# Reading a Binding Site Round by Round: A Minibinder on a LysR-Family Regulator

An exposed tryptophan is the landmark of this site, on a LysR family transcriptional regulator from the Terrabacteria group. The binder is a 79-residue minibinder. Every structure and every verdict below comes from computation, not from an experiment, so whether any of these designs binds is unknown.

Target sequence: MTRGWPRRYAHVRRTVLAPGVPREGQVETTSETRSTGASRDDRREARASRKLSPRSKVWVEQEGKVVLSGWRVALLEAVEETGSLTRAAEKLGVPYRTAWYKLKEIESRLGVRLVASQSGGAAGGGSCLTPEGRRLVEGFHRVTAGLAEVVDQRFRAEFGDWLG

Starting binder: MILDLRIKVGDDEVDVEFDPRDPDENVQRASKVKTDKGRLVEVFYDSEDNEVHVVYPATNKLYVVPLEDMDVSAEWVEL

The two are predicted to dock like this:
């Protein structure tokens, strides 16, 4: 099979009520996805040695489902910073309904509340982290602290001669 | 890899592109686009759960489409 770059088509037949978790039923989809490892025609960019920059990320799963990650923690931080889930979602550029949905998933999976409503919060929609939410954010940062430096040091040790 | 998706929701259709290899996943953001019927939607790709969210701000509705449920088609390309 010679290459075409396939394009996925999604065909959703069921309405999901906001701020809802999808109710039982099927989302029927027709999709066409273009996947291209050749967007890694980064061969040129990889040869510019200054542009080699190892990256790393950490996430935490429960039963194969993500419960913590860099962007989920960033959303929790934005709630604390702004006092509002709406403003936190806006700051991160995600839809409010998506932020709400993902937070409820995390809380359900962990069995704890991470975000609490506050009466009379600034901007008319008070939200803040619970103590458990703050502990999760702070703990994730401590778990991940220094890992990027380790990856960078090992990358340079392994490929330093090659980078010249 | 670029994800080049055509998403159908009822009678609406929207084309979007995402780069799931964005090295800074903490800044991944929704696209604000119009459907072929002119309705405004926000489309977000969650690379961690491998699913797409389509949000209609006017009606406050959310649609979640797992990518594994999408059909894939391929075409022969002549050079």
């Amino acid at each position: 099979m010679t290459r075409g770059w396939p394009r996925r088509y999604a065909h959703v037949r069921r309405t999901v009520l906001a701020p809802g978790v999808p109710r039982e039923g099927q989302v029927e989809t027709t999709s066409e996805t273009r996947s291209t490892g050749a967007s890694r025609d980064d061969r040129r960019e990889a040869r510019a040695s200054r542009k080699l920059s190892p990256r790393s990320k950490v996430w935490v799963e429960q039963e194969g489902k993500v419960v913590l990650s860099g962007w989920r923690v960033a959303l929790l931080e934005a709630v604390e910073e702004t006092g509002s889930l709406t403003r936190a979602a806006e700051k991160l550029g995600v839809p409010y309904r998506t932020a709400w949905y993902k937070l409820k998933e995390i809380e359900s999976r962990l069995g704890v509340r991470l975000v609490a409503s506050q009466s009379g919060g600034a901007a008319g929609g008070g939200s803040c982290l619970t103590p458990e939410g703050r502990r999760l954010v702070e703990g994730f940062h401590r778990v991940t602290a220094g890992l990027a430096e380790v990856v960078d040091q090992r990358f340079r040790a392994e490929f330093g001669d090659w980078l010249g | 890899m670029i994800l080049d998706l055509r998403i159908k929701v009822g009678d609406d259709e929207v084309d979007v592109e995402f780069d799931p290899r964005d090295p800074d996943e903490n800044v991944q953001r929704a696209s604000k686009v119009k459907t072929d019927k002119g309705r405004l939607v926000e489309v977000f790709y969650d690379s961690e759960d491998n699913e797409v969210h389509v949000v209609y701000p006017a009606t406050n509705k959310l649609y979640v489409v797992p990518l594994e449920d999408m059909d894939v088609s391929a075409e022969w390309v002549e050079l």

The landmark is the target's Trp71. Around it lie basic residues (Arg72, Lys102, Arg109), one acid (Glu105), and a patch formed by Pro95, Arg97, Thr98 and Tyr101. In the starting model, the binder's Phe44 covers Trp71, while its Asp46, Glu48 and Asp49 face the basic residues. A separate target stretch, Arg7 to Pro19, runs past the binder's first strand.

Each round edits the template, the best design so far. Try to guess each answer before reading it.

## Round 1: Leu3His + Arg29Phe + Asp71Pro

What do three scattered edits do? Binder Leu3, on strand 1, has no steady target contact. Arg29, in a loop, rests against target Gly93, and Asp71, in a late loop, only grazes target Arg8.

Prediction: the trio is expected to be harmless, with computed binding about level, and the template stays. Phe29 loses the Gly93 contact, while His3 and Pro71 make only glancing ones. Probably little was at stake at these places.

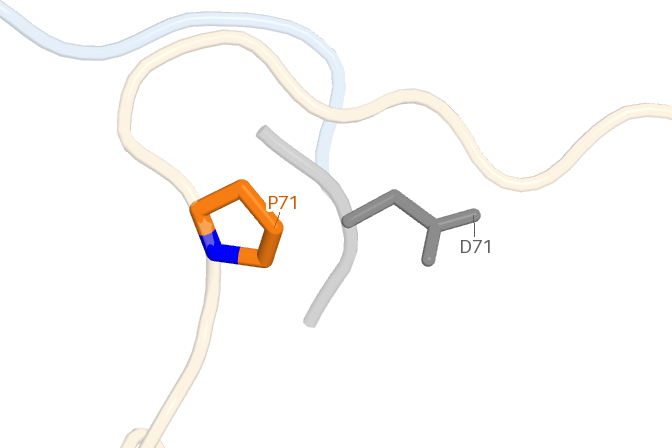
Close-up of Asp71Pro, old side chain gray and new one orange; target residues would be blue, but none is close enough to be drawn. These views use one predicted model apiece and draw its polar contacts as dashes; the text counts only contacts that most of the models share.

## Round 2: Ala74Arg

Can a long, charged side chain find a partner from the binder's tail loop? Ala74 has no steady contact with the target.

Prediction: computed binding holds steady, and the template stays. Arg74 has no steady contact either, which fits the flat result.

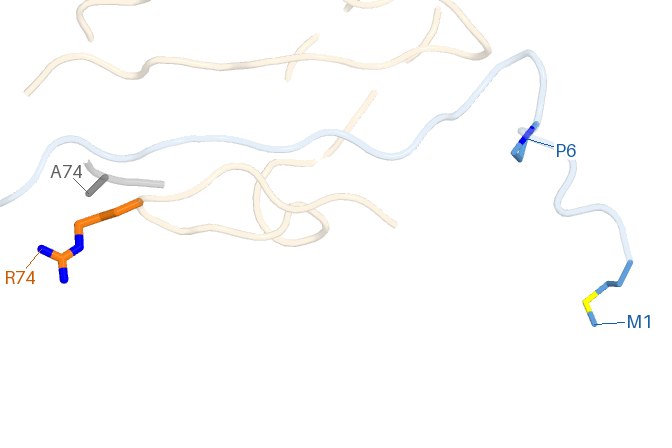
Close-up of Ala74Arg, with target Met1 and Pro6 drawn.

## Round 3: Asp4Asn + Leu5Asn

What if two neighbors on strand 1 become asparagine? Asp4 and Leu5 each brush target Arg8 and little else.

Prediction: this pair is predicted to be harmless, leaving the template as it is. Neither asparagine settles on the target. The contacts given up are slight, so a small effect is unsurprising.

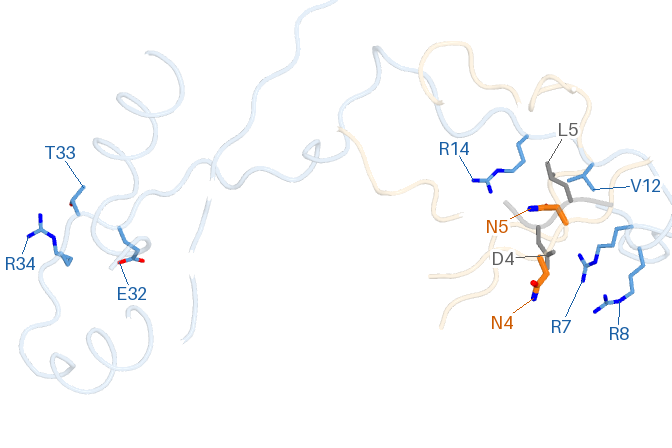
Close-up of Asp4Asn and Leu5Asn, with target residues including Arg7, Arg8, Val12 and Arg14 drawn.

## Round 4: Pro23Phe + Glu25Pro + Leu62Met

Here a loop and a strand change together. Pro23 grazes target Arg55. Glu25 forms a salt bridge with target Lys57. Leu62, on strand 6, lies against target Tyr101.

Prediction: the set is predicted to boost binding, and all three edits enter the template. Met62 keeps Tyr101 and adds Arg97, perhaps because its long, flexible, greasy side chain reaches both. Pro25 still touches Lys57 without the salt bridge, and Phe23 finds nothing steady. The round cannot say which edit matters.

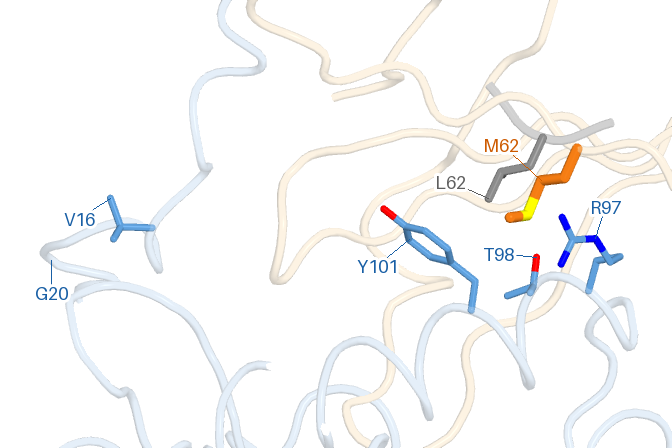
Close-up of Leu62Met, with target Val16, Gly20, Arg97, Thr98 and Tyr101 drawn.

## Round 5: Glu51Gln + Asn60Gln

Does charge matter at position 51? Glu51, on strand 5, forms a salt bridge with target Lys102 but sits near the like-charged Glu105. Asn60, on strand 6, touches target Arg97 and hydrogen-bonds to it through its own backbone.

Prediction: computed binding barely moves, and the template stays. Gln60 repeats the old contacts, while Gln51 only skims Tyr101. Losing an attraction and a repulsion together may roughly cancel.

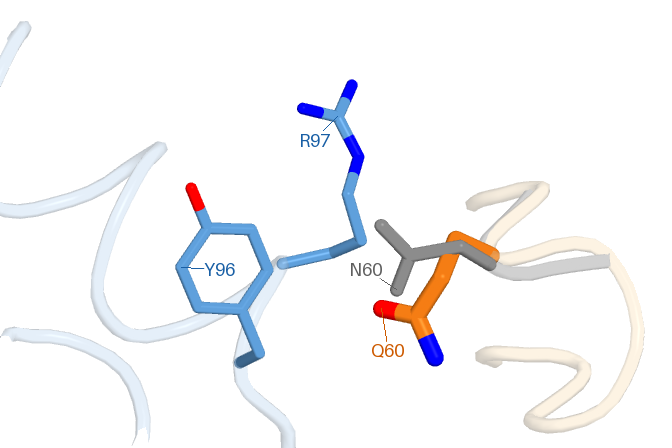
Close-up of Asn60Gln, with target Tyr96 and Arg97 drawn.

## Round 6: Met62Asn

How much does a greasy side chain matter at position 62? Met62 rests on target Arg97 and Tyr101.

Prediction: this single edit is expected to hurt badly, and Met62 stays in the template. The model no longer places the binder with confidence, so Asn62 has no contacts to report. Asparagine is shorter and polar, likely a poor replacement for a greasy side chain against Tyr101.

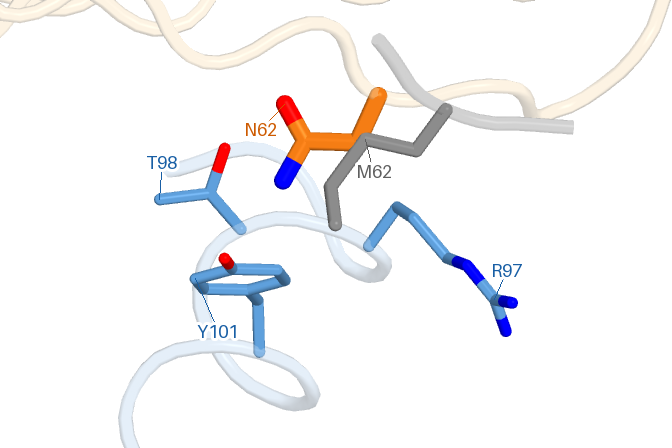
Close-up of Met62Asn, with target Arg97, Thr98 and Tyr101 drawn.

## Round 7: Asp49Glu

Same charge, longer side chain: does it matter? Asp49, in the loop after strand 4, forms salt bridges with target Arg72, Lys102 and Arg109, with the like-charged Glu105 close by.

Prediction: computed binding goes up, and Glu49 joins the template. It keeps both arginine bridges, gives up the one to Lys102, and now also lies against Glu105. The retained negative charge suits the arginines, but the contacts alone do not explain the gain.

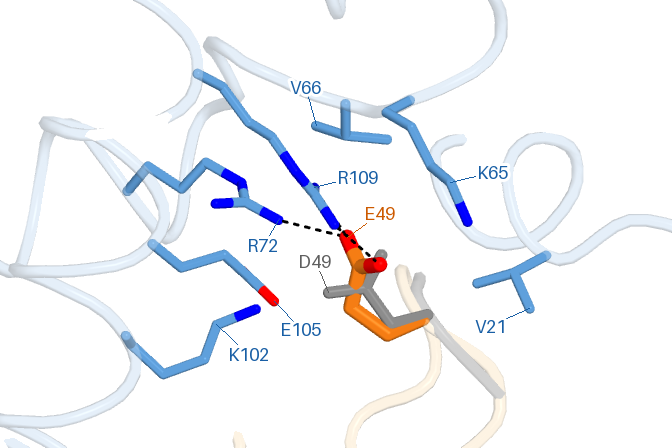
Close-up of Asp49Glu, with target residues including Arg72, Lys102, Glu105 and Arg109 drawn.

## Round 8: Tyr45Leu + Glu51Arg + Ala74Arg

What does reversing the charge at position 51 do? In the current template, Glu51 has only its repulsive neighbor, target Glu105. Tyr45, on strand 4, has no steady target contact, and Ala74 now lies against target Arg14.

Prediction: the trio is predicted to be helpful, and it carries forward. Arg51 forms a salt bridge with Glu105 and touches Tyr101, though Lys102 and Arg109 are like-charged neighbors. Swapping a repulsion for an attraction is a plausible contributor. Leu45 and Arg74 have no steady contacts, and the edits are not separated.

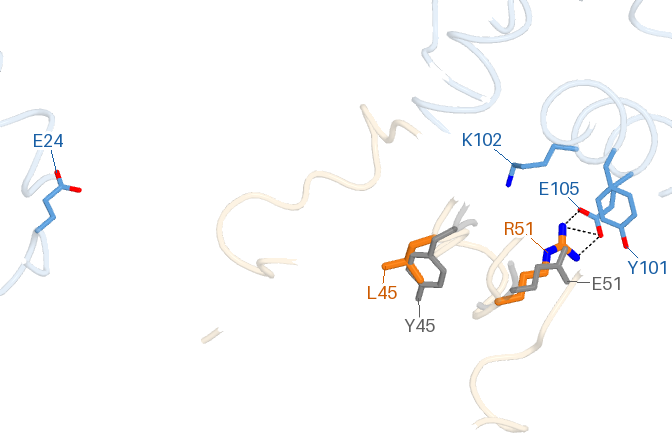
Close-up of Glu51Arg and Tyr45Leu, with target Glu24, Tyr101, Lys102 and Glu105 drawn.

## Round 9: Gln28Leu + Phe44Val

Now the landmark itself. The backbone of Gln28, in a loop, hydrogen-bonds to target Trp71. Phe44 covers Trp71, Val94 and Thr98.

Prediction: computed binding is roughly unchanged, so the template keeps Gln28 and Phe44. Leu28 takes up contact with Trp71 and Lys102, while the smaller Val44 touches only Pro95. One greasy contact may be standing in for another.

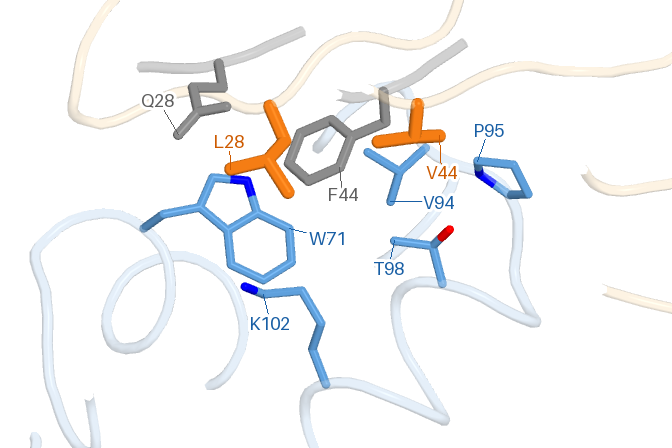
Close-up of Gln28Leu and Phe44Val, with target Trp71, Val94, Pro95, Thr98 and Lys102 drawn.

## Round 10: Asp4Tyr + Glu17Tyr + Glu78Phe

Three acids give way to aromatics. Asp4 rests on target Arg13, while Glu17, on strand 2, and Glu78, near the end of the chain, have no steady contact.

Prediction: the swap is expected to be harmless, and the template stands. Tyr17 gains target Pro6, Tyr4 lets go of Arg13, and Phe78 remains unattached. A small gain against a small loss may explain the level result.

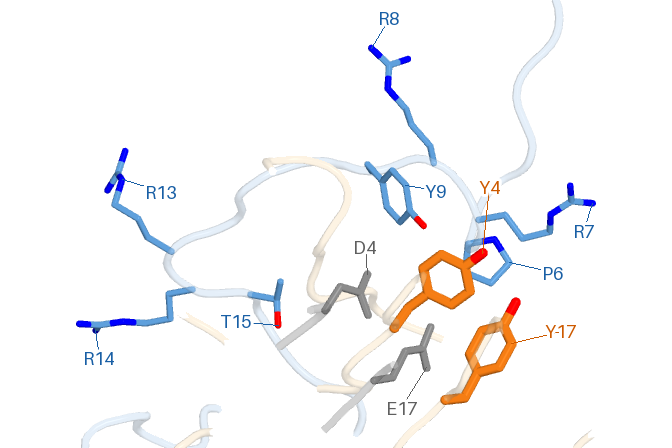
Close-up of Asp4Tyr and Glu17Tyr, with target residues including Pro6, Arg8, Arg13 and Arg14 drawn.

## Round 11: Arg6Lys + Glu42Gln

Do these two conservative swaps register? Arg6, on strand 1, skims target Tyr9, Ala10 and His11. Glu42, on strand 4, lies against target Pro95.

Prediction: no real change in computed binding, and no change to the template. Gln42 keeps the proline contact, and Lys6 has none that is steady. Pro95 carries no charge, so losing the acid's charge there plausibly costs little.

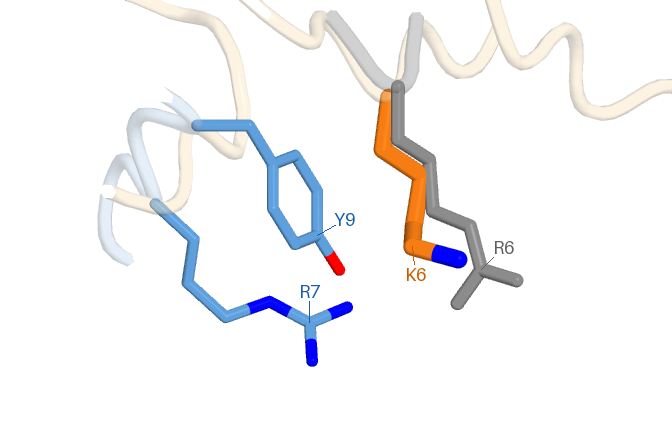
Close-up of Arg6Lys, with target Arg7 and Tyr9 drawn.

## Round 12: Trp76Tyr + Val77Pro

Can the tail matter if it hardly meets the target? Trp76 only brushes target Arg14, and Val77 has no steady contact.

Prediction: this pair is predicted to boost binding, and both edits are kept. Tyr76 still just brushes Arg14, while the backbone of Pro77 hydrogen-bonds to target Lys57. The pose also shifts, and binder Asp4 and Arg6 gain backbone pairing with target Arg14 and Val16. That added pairing may help, but neither edit can be credited alone.

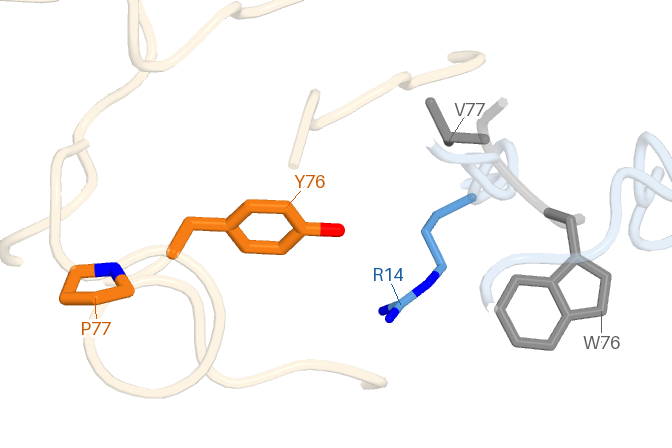
Close-up of Trp76Tyr and Val77Pro, with target Arg14 drawn.

## Round 13: Ser73Val

Is a residue without contacts free to change? Ser73, in the tail loop, has no steady target contact.

Prediction: the edit is predicted to diminish binding, so Ser73 remains. Val73 touches nothing steadily either. Elsewhere, Asp4 loses its salt bridge with target Arg13 and its backbone bond to Arg14, which fits the drop. Why a change at position 73 would cause this is not clear from the contacts.

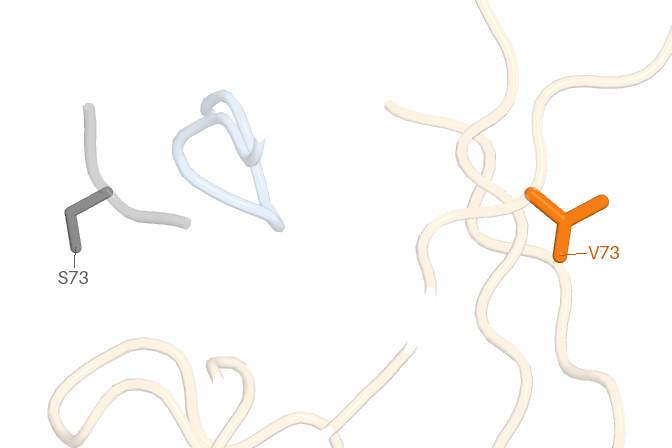
Close-up of Ser73Val, with no target residue close enough to be drawn.

## Round 14: Gln28Leu + Ala30Thr + Asn50Asp

Leu28 returns in new company. Gln28 still has its backbone bond to Trp71, and Ala30 pairs backbone to backbone with target Gly93. Asn50, on strand 5, has no steady contact.

Prediction: computed binding goes down, and the template is retained. Leu28 does rest on Trp71, and the side chain of Thr30 bonds to Gly93's backbone while touching Pro95. Asp50 stays without contact. Asp4 again loses its Arg13 salt bridge, a likely cost, though no single edit can be blamed.

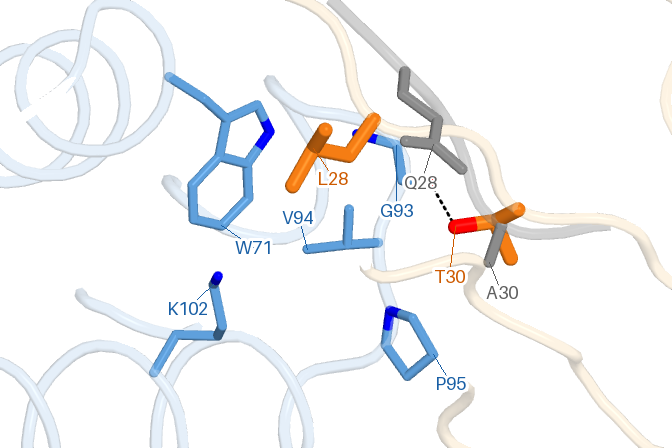
Close-up of Ala30Thr and Gln28Leu, with target Trp71, Gly93, Val94, Pro95 and Lys102 drawn.

## Round 15: Gln28Leu + Phe44Val + Glu75Leu

The pair from Round 9 meets a third edit. Gln28 bonds to Trp71 through its backbone, Phe44 covers Trp71, Val94, Thr98 and Lys102, and Glu75, in the tail loop, forms a salt bridge with target Arg14.

Prediction: the combination is expected to hurt, and the template holds. Leu28 reaches Trp71 and Lys102, Val44 keeps only Pro95, and Leu75 has no steady contact. An uncharged leucine cannot replace the salt bridge, a possible part of the loss. The template differs from Round 9's, so the comparison is not clean.

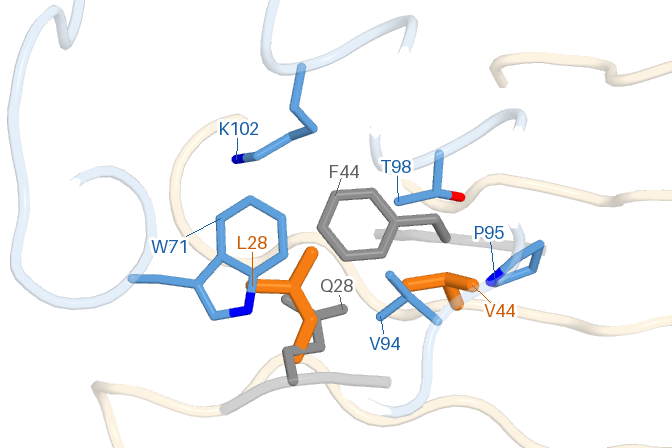
Close-up of Phe44Val and Gln28Leu, with target Trp71, Val94, Pro95, Thr98 and Lys102 drawn.

## Round 16: Arg29Tyr + Glu49Ser + His53Phe

Three contact positions change at once. Arg29 touches Gly93. Glu49 bridges Arg72 and Arg109. His53, on strand 5, hydrogen-bonds to target Thr98 and lies against Lys102.

Prediction: the trio is predicted to be very harmful, and none of it is kept. The model loses confidence in where the binder sits, so the new residues have no reliable contacts. Serine has no charge to offer the two arginines, a plausible part of the damage, but the edits are not separated.

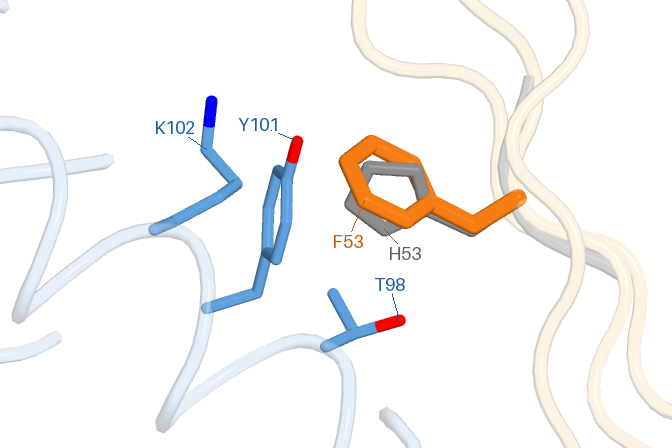
Close-up of His53Phe, with target Thr98, Tyr101 and Lys102 drawn.

## The Final Design

The best design is the template from Round 12, with far stronger predicted binding than the start. It carries Pro23Phe, Glu25Pro, Tyr45Leu, Asp49Glu, Glu51Arg, Leu62Met, Ala74Arg, Trp76Tyr and Val77Pro.

Final binder: MILDLRIKVGDDEVDVEFDPRDFDPNVQRASKVKTDKGRLVEVFLDSEENRVHVVYPATNKMYVVPLEDMDVSREYPEL

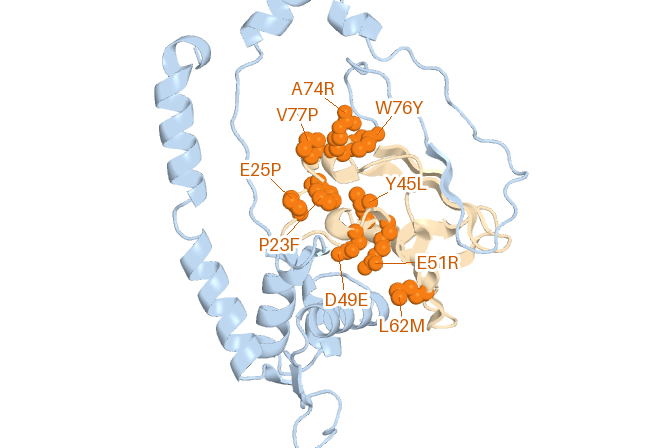
The whole final complex, target pale blue and binder pale orange, with side chains that differ from the start as orange spheres.

## What This Target Wants from a Binder

The predictions favor a greasy side chain at binder position 62, against Tyr101 and Arg97. This is the clearest lesson, because asparagine fails there on its own. They also favor an acid at 49, facing Arg72 and Arg109: glutamate beats aspartate in a clean comparison, while serine appears only in a harmful trio.

At 51, arginine fits beside Glu105, although it arrives with two other edits. Asp46 and Glu48 supply negative charge to Lys102 and Arg72 in the final model, but neither is ever edited. Phe44 covers Trp71; valine there is level in one combination and worse in another. His53 bonds to Thr98, and its only replacement comes in a failed trio.

Along the first strand, the final model favors backbone pairing with Arg14 and Val16, plus an acid at 4 near Arg13. Earlier templates tolerate changes at 4, so that preference is tentative.

What to avoid, on these predictions, is a short polar residue at 62, probably the loss of negative charge at 49, and the assumption that residues without contacts are free to change, as Ser73 shows.